Biochemist: The target is a DUF2442 domain-containing protein from the Terrabacteria group: MTISTSSDALAHPRAATVTVEASSLRVAVEDGREISVPLAWFDWLAKATDDQRRDFTLIGGGAGIWWEALDDGISVPRLFGLPEDI

The starting binder is a nanobody, numbered sequentially along its chain: QVQLQESGGGLVQAGGSLRLSCAASGNFSSLLVIGWYRQAPGKERELVASIPFGGSTKYADSVKGRFTISRDNAKNTVYLQMNSLKPEDTAVYYCAAQDFSSLTFSVHDEELYQYWGQGTQVTVSS

In silico complex, binder last:
Amino acid sequence: MTISTSSDALAHPRAATVTVEASSLRVAVEDGREISVPLAWFDWLAKATDDQRRDFTLIGGGAGIWWEALDDGISVPRLFGLPEDI
Amino acid sequence: QVQLQESGGGLVQAGGSLRLSCAASGNFSSLLVIGWYRQAPGKERELVASIPFGGSTKYADSVKGRFTISRDNAKNTVYLQMNSLKPEDTAVYYCAAQDFSSLTFSVHDEELYQYWGQGTQVTVSS
């Protein structure tokens, strides 16, 4: 097994666990960082039922959190405030 | 940082088939959604099919059952198999993609597709 410690891994974090709480979304990534953000940041998620909010999958190897029933998703790297060239 | 190149368009008789290919190069691991759009003369561009990586494929009602989107991860390529073609399918077909550089991504929101190919013409004659 090869473990990367490059700056690319820090710049493009991959979700390991995602937890939907009553008013926030908690995301832990493979490099050990964790963030909690308000659900209200995402109108389509805040309007969803509790069952819909919890029905997500990880895509792109953990770069995205995807809500199939809502046809919307959240970028994990952007949650950590690491925009590429934007 | 991702370049998309379509191929496989052309002239075909009604009832025929074509397979479009979208080859992606550059930072492929950054892509979350790839889709196909089309624009007929005098019409607005419309979503035809999309494949969120890890999610279910999506199709416009007008092509459901006739078109199939698929991907080959080893070749970094997405395909659109178009069967039972009709003259109404005549359009320029564009491959488009979304990466993780925006906070949200969506199958249906054209504005979130950041990368676009140059397009390939499909012409279906009667």
């Amino acid at each position: 097994m090869t473990i990367s410690t490059s700056s690319d891994a820090l710049a493009h974090p991959r979700a390991a666990t995602v937890t939907v709480e009553a008013s926030s979304l908690r995301v832990a990534v493979e490099d050990g960082r964790e963030i909690s953000v308000p659900l209200a940041w995402f109108d389509w998620l805040a309007k969803a039922t509790d069952d819909q909010r919890r029905d997500f999958t990880l895509i792109g190897g953990g770069a995205g959190i995807w809500w199939e029933a809502l046809d919307d998703g959240i970028s994990v790297p952007r949650l950590f405030g690491l925009p590429e060239d934007i | 940082q991702v370049q998309l190149q379509e191929s496989g368009g052309g002239l075909v008789q009604a009832g025929g088939s074509l397979r479009l290919s979208c080859a992606a190069s550059g930072n492929f691991s950054s892509l979350l959604v790839i889709g196909w759009y089309r624009q007929a003369p005098g019409k607005e561009r419309e979503l035809v099919a999309s494949i969120p990586f890890g999610g279910s494929t999506k199709y416009a009602d007008s092509v459901k059952g006739r078109f199939t989107i698929s991907r080959d991860n080893a070749k970094n390529t997405v395909y659109l198999q178009m069967n039972s073609l009709k003259p109404e399918d005549t359009a320029v077909y564009y491959c488009a993609a979304q990466d993780f550089s925006s906070l949200t991504f969506s199958v249906h929101d054209e504005e979130l597709y950041q990368y676009w190919g140059q397009g390939t013409q499909v012409t279906v004659s009667s």

How does it sit?

Structural biologist: Every structure and binding outcome here is computed, not measured. The binder's CDR3 runs along the target's strand from D71 to S75, pairing backbone to backbone, while its CDR2 reaches target W66, E68 and D71.

Biochemist: Binder S101 makes a backbone hydrogen bond to target R78, and binder F105 lies against target I59, G64, W66, G73 and I74. Suppose S101W and F105Q were present, both in CDR3. Would binding be poorer?

Structural biologist: Yes, far poorer in the prediction, with no reliable placement. Glutamine may suit that hydrophobic patch badly, but the two effects can't be separated. The start remains our reference, the best design so far.

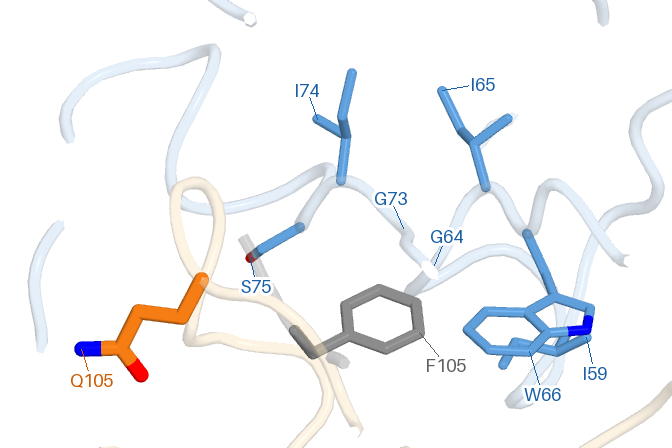
F105Q overlaid on the earlier pose near I59, W66 and I74, with the old side chain gray, the new one orange and target residues blue. These views use one predicted model apiece and draw its polar contacts as dashes; the text follows the consensus of the predictions, so the two can differ.

Biochemist: CDR3's L103 touches target F42, R78 and L79. Does L103I with F105I leave binding unchanged?

Structural biologist: No, predicted binding goes down. I103 keeps those partners, but I105 misses target I59 and G64, and neighboring contacts with target F42 and D71 disappear. Isoleucine may cover the patch less fully, though either mutation could be responsible.

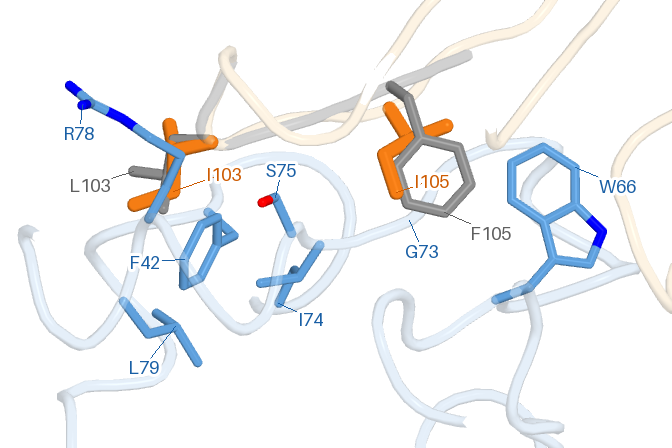
L103I and F105I with target F42, W66, I74 and L79.

Biochemist: G55, in CDR2, grazes target I59, W66 and E68. What's the effect of G55E?

Structural biologist: Neutral, as modelled. The glutamate finds no lasting partner, which probably explains why it matters so little.

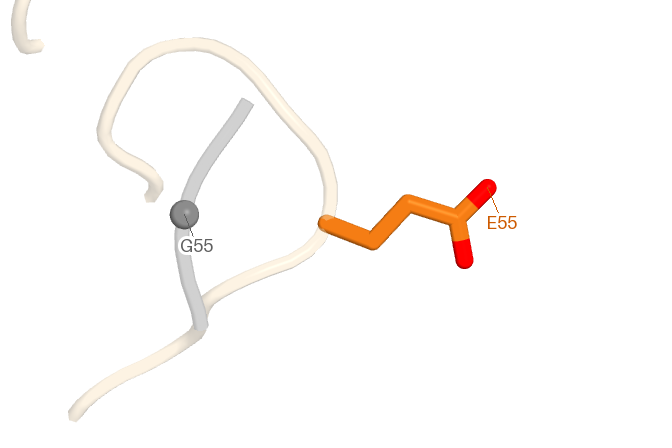
G55E, with the old binder overlaid on the new pose and no target residue near enough to draw.

Biochemist: In CDR3, F100 rests on target H12, A63 and P77, and S106 hydrogen-bonds to target D71 and D72. Would F100G with S106G compromise the hold?

Structural biologist: Unlikely; the predicted hold stays about the same. The ring's packing and the serine's bonds go, but G100 keeps a backbone bond to target S75, and binder T104 gains target W44. Both side chains seem dispensable here. The reference stands.

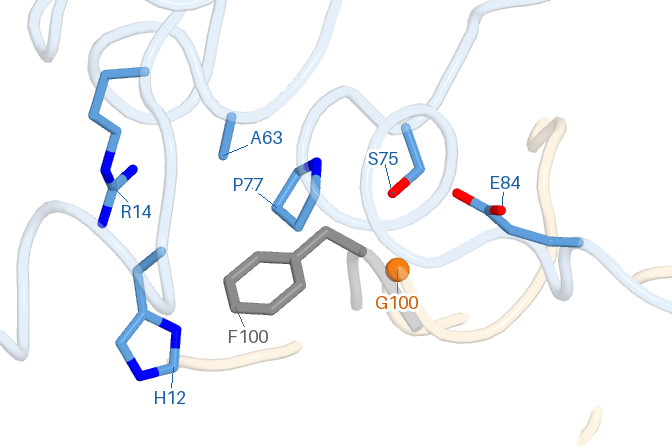
F100G near target H12, A63, S75 and P77.

Biochemist: CDR3's S102 only brushes target S75 and R78. Does S102R help or hurt?

Structural biologist: It helps predicted binding and becomes the reference. Arginine touches those residues just as lightly, so the contacts don't explain the gain.

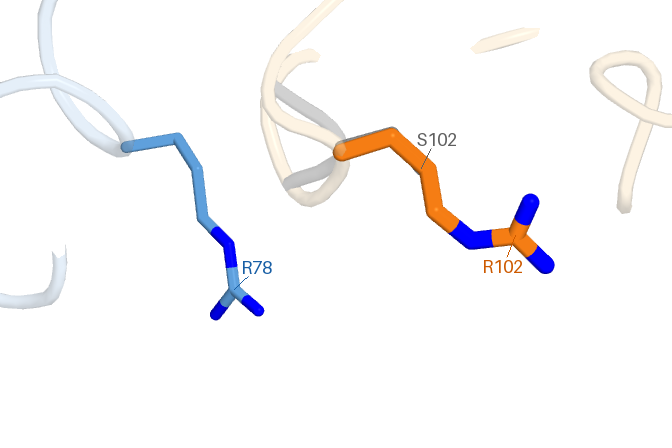
S102R beside target R78.

Biochemist: F53 in CDR2 skims target I59 and G60. V107 in CDR3 leans on target W66 and pairs its backbone with target D71. Is binding better with F53L and V107Y?

Structural biologist: No, it's predicted to be worse. L53 stays peripheral. Y107 packs against D71 and hydrogen-bonds to it, but loses W66 and the backbone pairing, while binder H108 loses its bond to D71. Tyrosine may unsettle this end of the loop, though it isn't tested alone.

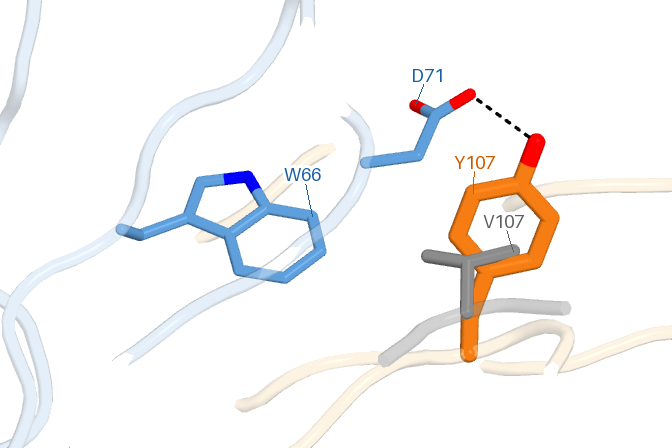
V107Y with target W66 and D71.

Biochemist: In the reference, F100 contacts target H12 and P77. Suppose it became arginine, F100R. A poorer binder?

Structural biologist: Yes, a poorer one, by prediction. R100 packs on target A63 instead and comes close to target R14. Since glycine was tolerated in the double mutant, repulsion between positive charges seems likelier than the missing ring.

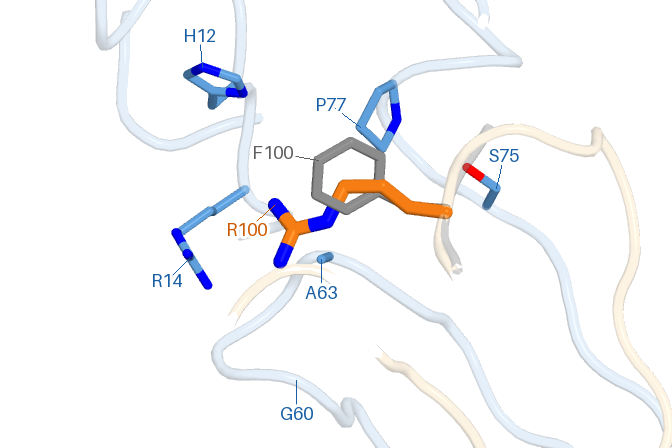
F100R near target H12, R14, A63 and P77.

Biochemist: Does L103Y, replacing the leucine against target F42, R78 and L79, leave binding unchanged?

Structural biologist: Yes, essentially unchanged in the model, so it isn't kept. Tyrosine gives up F42 but retains R78, L79 and the backbone pairing with target S75, while binder T104 picks up target W44. That looks like an even trade.

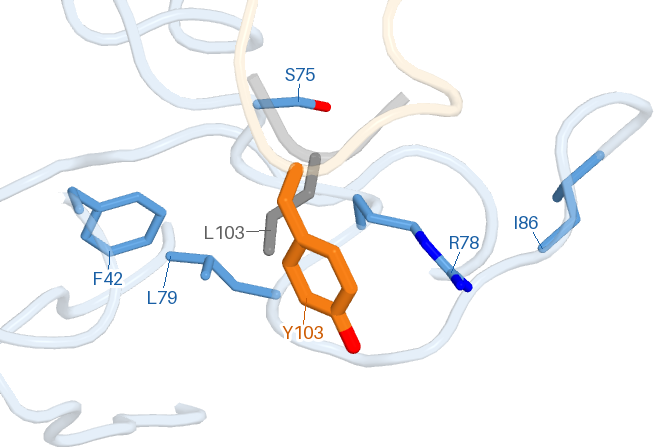
L103Y with target F42, S75, R78 and L79.

Biochemist: F105 spans the target patch around I59, W66 and I74, and pairs its backbone with target G73. What's the effect of F105G?

Structural biologist: Strongly negative, as computed, and no trustworthy pose emerges. This single mutation suggests that the ring anchors the loop. Glycine would leave the patch uncovered and the backbone more flexible.

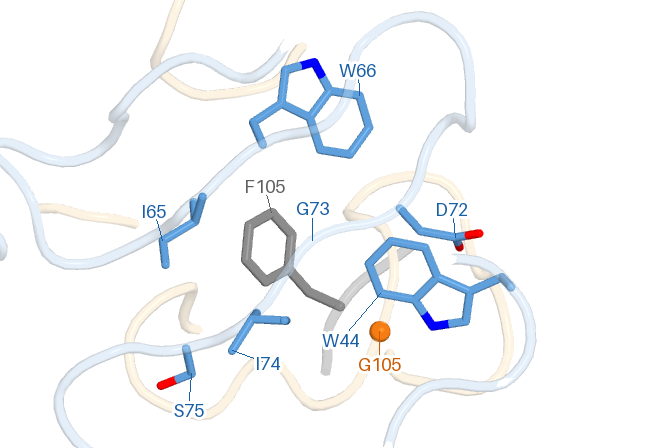
F105G overlaid on the earlier pose near target W66, G73 and I74.

Biochemist: R102 lightly touches target S75 and R78, and L103 still meets target F42, R78 and L79. Would R102Q with L103Y compromise the hold?

Structural biologist: Unlikely; the predicted hold tightens, and this becomes the reference. Q102 remains a light contact, and Y103 keeps R78 and L79. Binder T104 trades F42 for hydrogen bonds to target W44 and the G73 backbone, and CDR1's L32 gains S75. L103Y alone was neutral, so glutamine, alone or with tyrosine, may let the loop settle better.

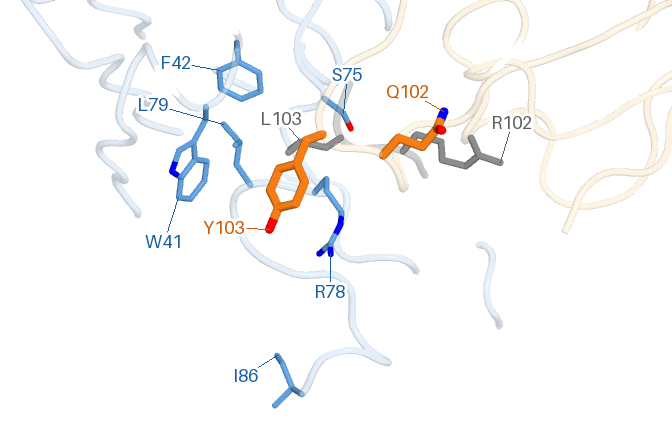
R102Q and L103Y near target F42, S75, R78 and L79.

Biochemist: Q102 makes only glancing contact with target S75 and R78. Does Q102Y help or hurt?

Structural biologist: It hurts predicted binding. Tyrosine hardly touches the target either, but binder T104 swaps its two hydrogen bonds for packing on target F42 and W44, and binder L32 loses S75. Position 102 may act indirectly, through the loop's shape.

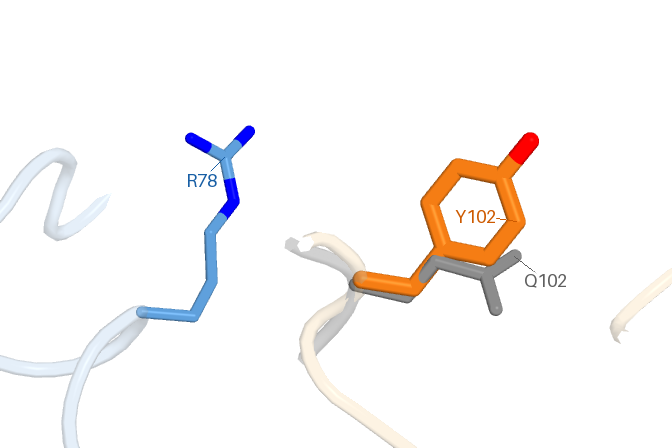
Q102Y beside target R78.

Biochemist: Is binding better with F105W, replacing the ring that lies on target I59, G64, W66, G73 and I74?

Structural biologist: No, the prediction is far worse, without a dependable pose. Tryptophan is aromatic too, but probably too large. Taken with glycine, it suggests a site that fits phenylalanine closely.

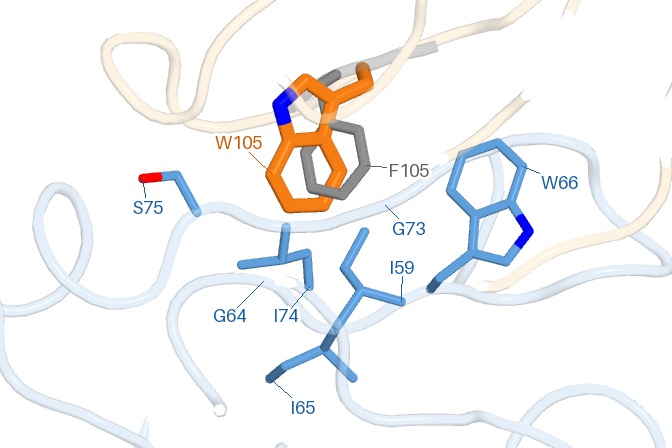
F105W with target I59, G64, W66 and I74.

Biochemist: CDR2's G54 just grazes target I59. Suppose G54K were present. Would binding be poorer?

Structural biologist: Yes, much poorer, as modelled. Lysine packs on I59, and binder F53 packs on target G60 but loses its backbone hydrogen bond there. Binder L32 also loses target S75. The loop may need glycine's small size or backbone freedom.

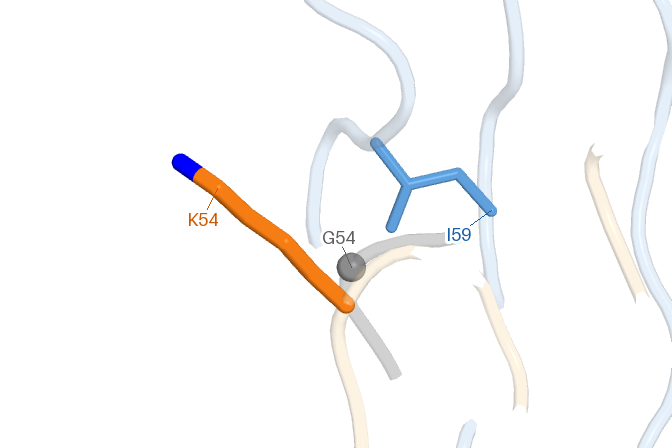
G54K beside target I59.

Biochemist: V107 packs on target W66 and pairs its backbone with target D71. Does V107R leave binding unchanged?

Structural biologist: No, predicted binding goes up, and this is the new reference. Arginine keeps both interactions, packs on D71 and adds salt bridges to target E68 and D71. Its long stem can lie against the tryptophan while its charged tip meets the acids, which probably explains the gain.

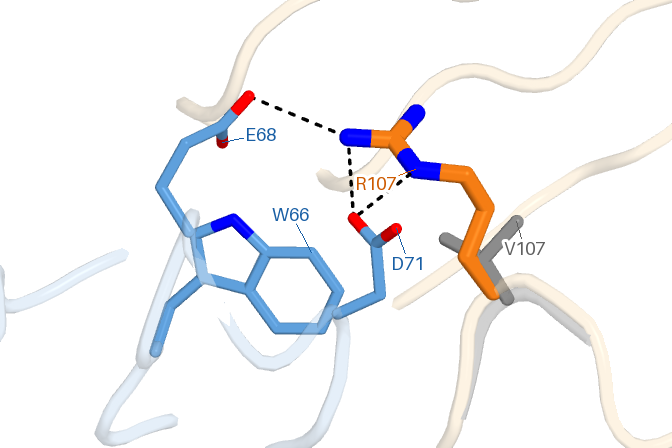
V107R with target W66, E68 and D71.

Biochemist: CDR3's T104 hydrogen-bonds to target W44 and the G73 backbone. What's the effect of T104S?

Structural biologist: Neutral in the prediction, so threonine stays. Serine makes only faint contacts, without either bond. Those bonds apparently aren't essential, and may not be what drove the earlier differences.

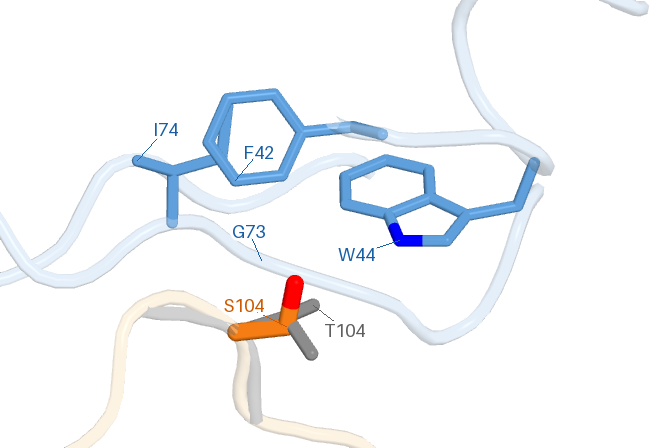
T104S near target F42, W44, G73 and I74.

Biochemist: F100 rests on target H12 and P77, while R107 lies on target W66 and bridges to target E68 and D71. Would F100D with R107Y compromise the hold?

Structural biologist: Yes, the predicted hold is far weaker. D100 hydrogen-bonds to H12 and keeps P77. Y107 still touches W66 and D71 but loses the salt bridges and backbone pairing, and binder H108 again loses its bond to D71. That makes tyrosine a suspect, but aspartate may contribute.

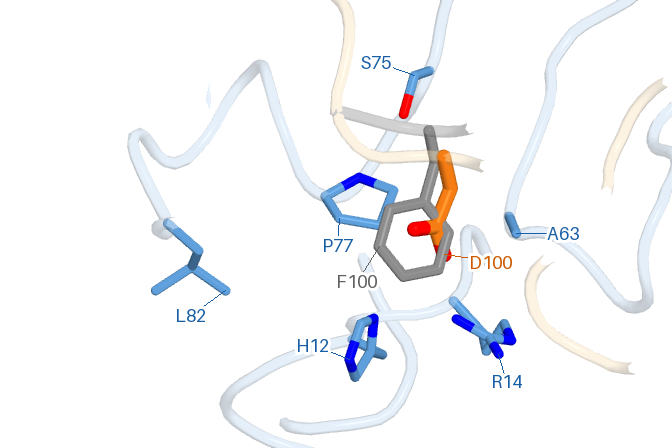
F100D near target H12, R14, S75 and P77.

Biochemist: CDR2's S56 hydrogen-bonds to target E68 through both backbone and side chain. Does S56E help or hurt?

Structural biologist: Neither, by prediction. Glutamate loses the side-chain bond but keeps the backbone one and packs against E68. The surviving bond may be enough, despite the like charges.

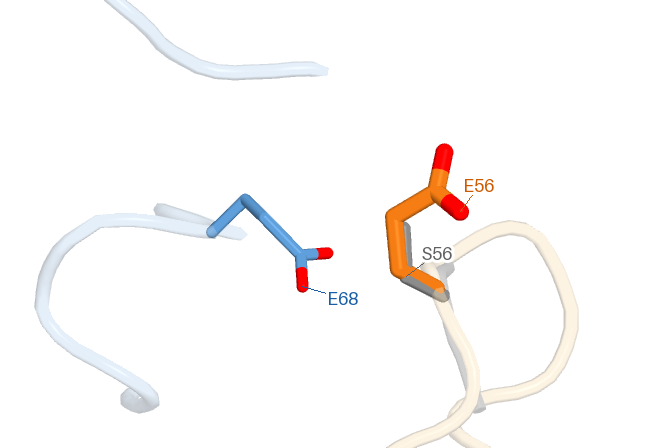
S56E beside target E68.

Biochemist: Which design comes out best overall?

Structural biologist: The one carrying S102Q, L103Y and V107R, which has a confidently modelled interface and is predicted to bind far better than the start: QVQLQESGGGLVQAGGSLRLSCAASGNFSSLLVIGWYRQAPGKERELVASIPFGGSTKYADSVKGRFTISRDNAKNTVYLQMNSLKPEDTAVYYCAAQDFSQYTFSRHDEELYQYWGQGTQVTVSS

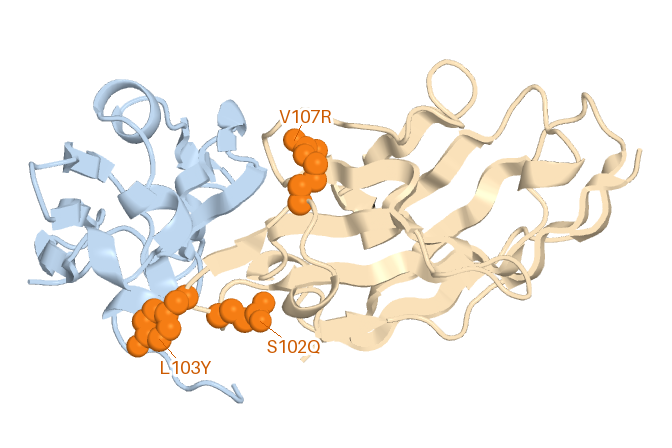
The final complex, with the target pale blue, the binder pale orange and side chains that differ from the start as orange spheres.

Biochemist: So what does this target want from a binder?

Structural biologist: The predictions favor a CDR3 whose backbone pairs with target D71, G73 and S75. They favor phenylalanine at binder 105, on the hydrophobic patch around target I59, W66 and I74, and arginine at binder 107, against the acidic E68 and D71. Binder 103 takes leucine or tyrosine against target R78 and L79, and glutamine at 102 does well beside that tyrosine. Binder positions 55, 56, 104 and 106 tolerate the substitutions tried.

The predictions argue against shrinking or enlarging binder F105, replacing G54 with lysine, putting tyrosine at 102, or placing a positive charge at 100 near target R14. Tyrosine at 107 also looks unfavorable, though it appears only alongside other mutations.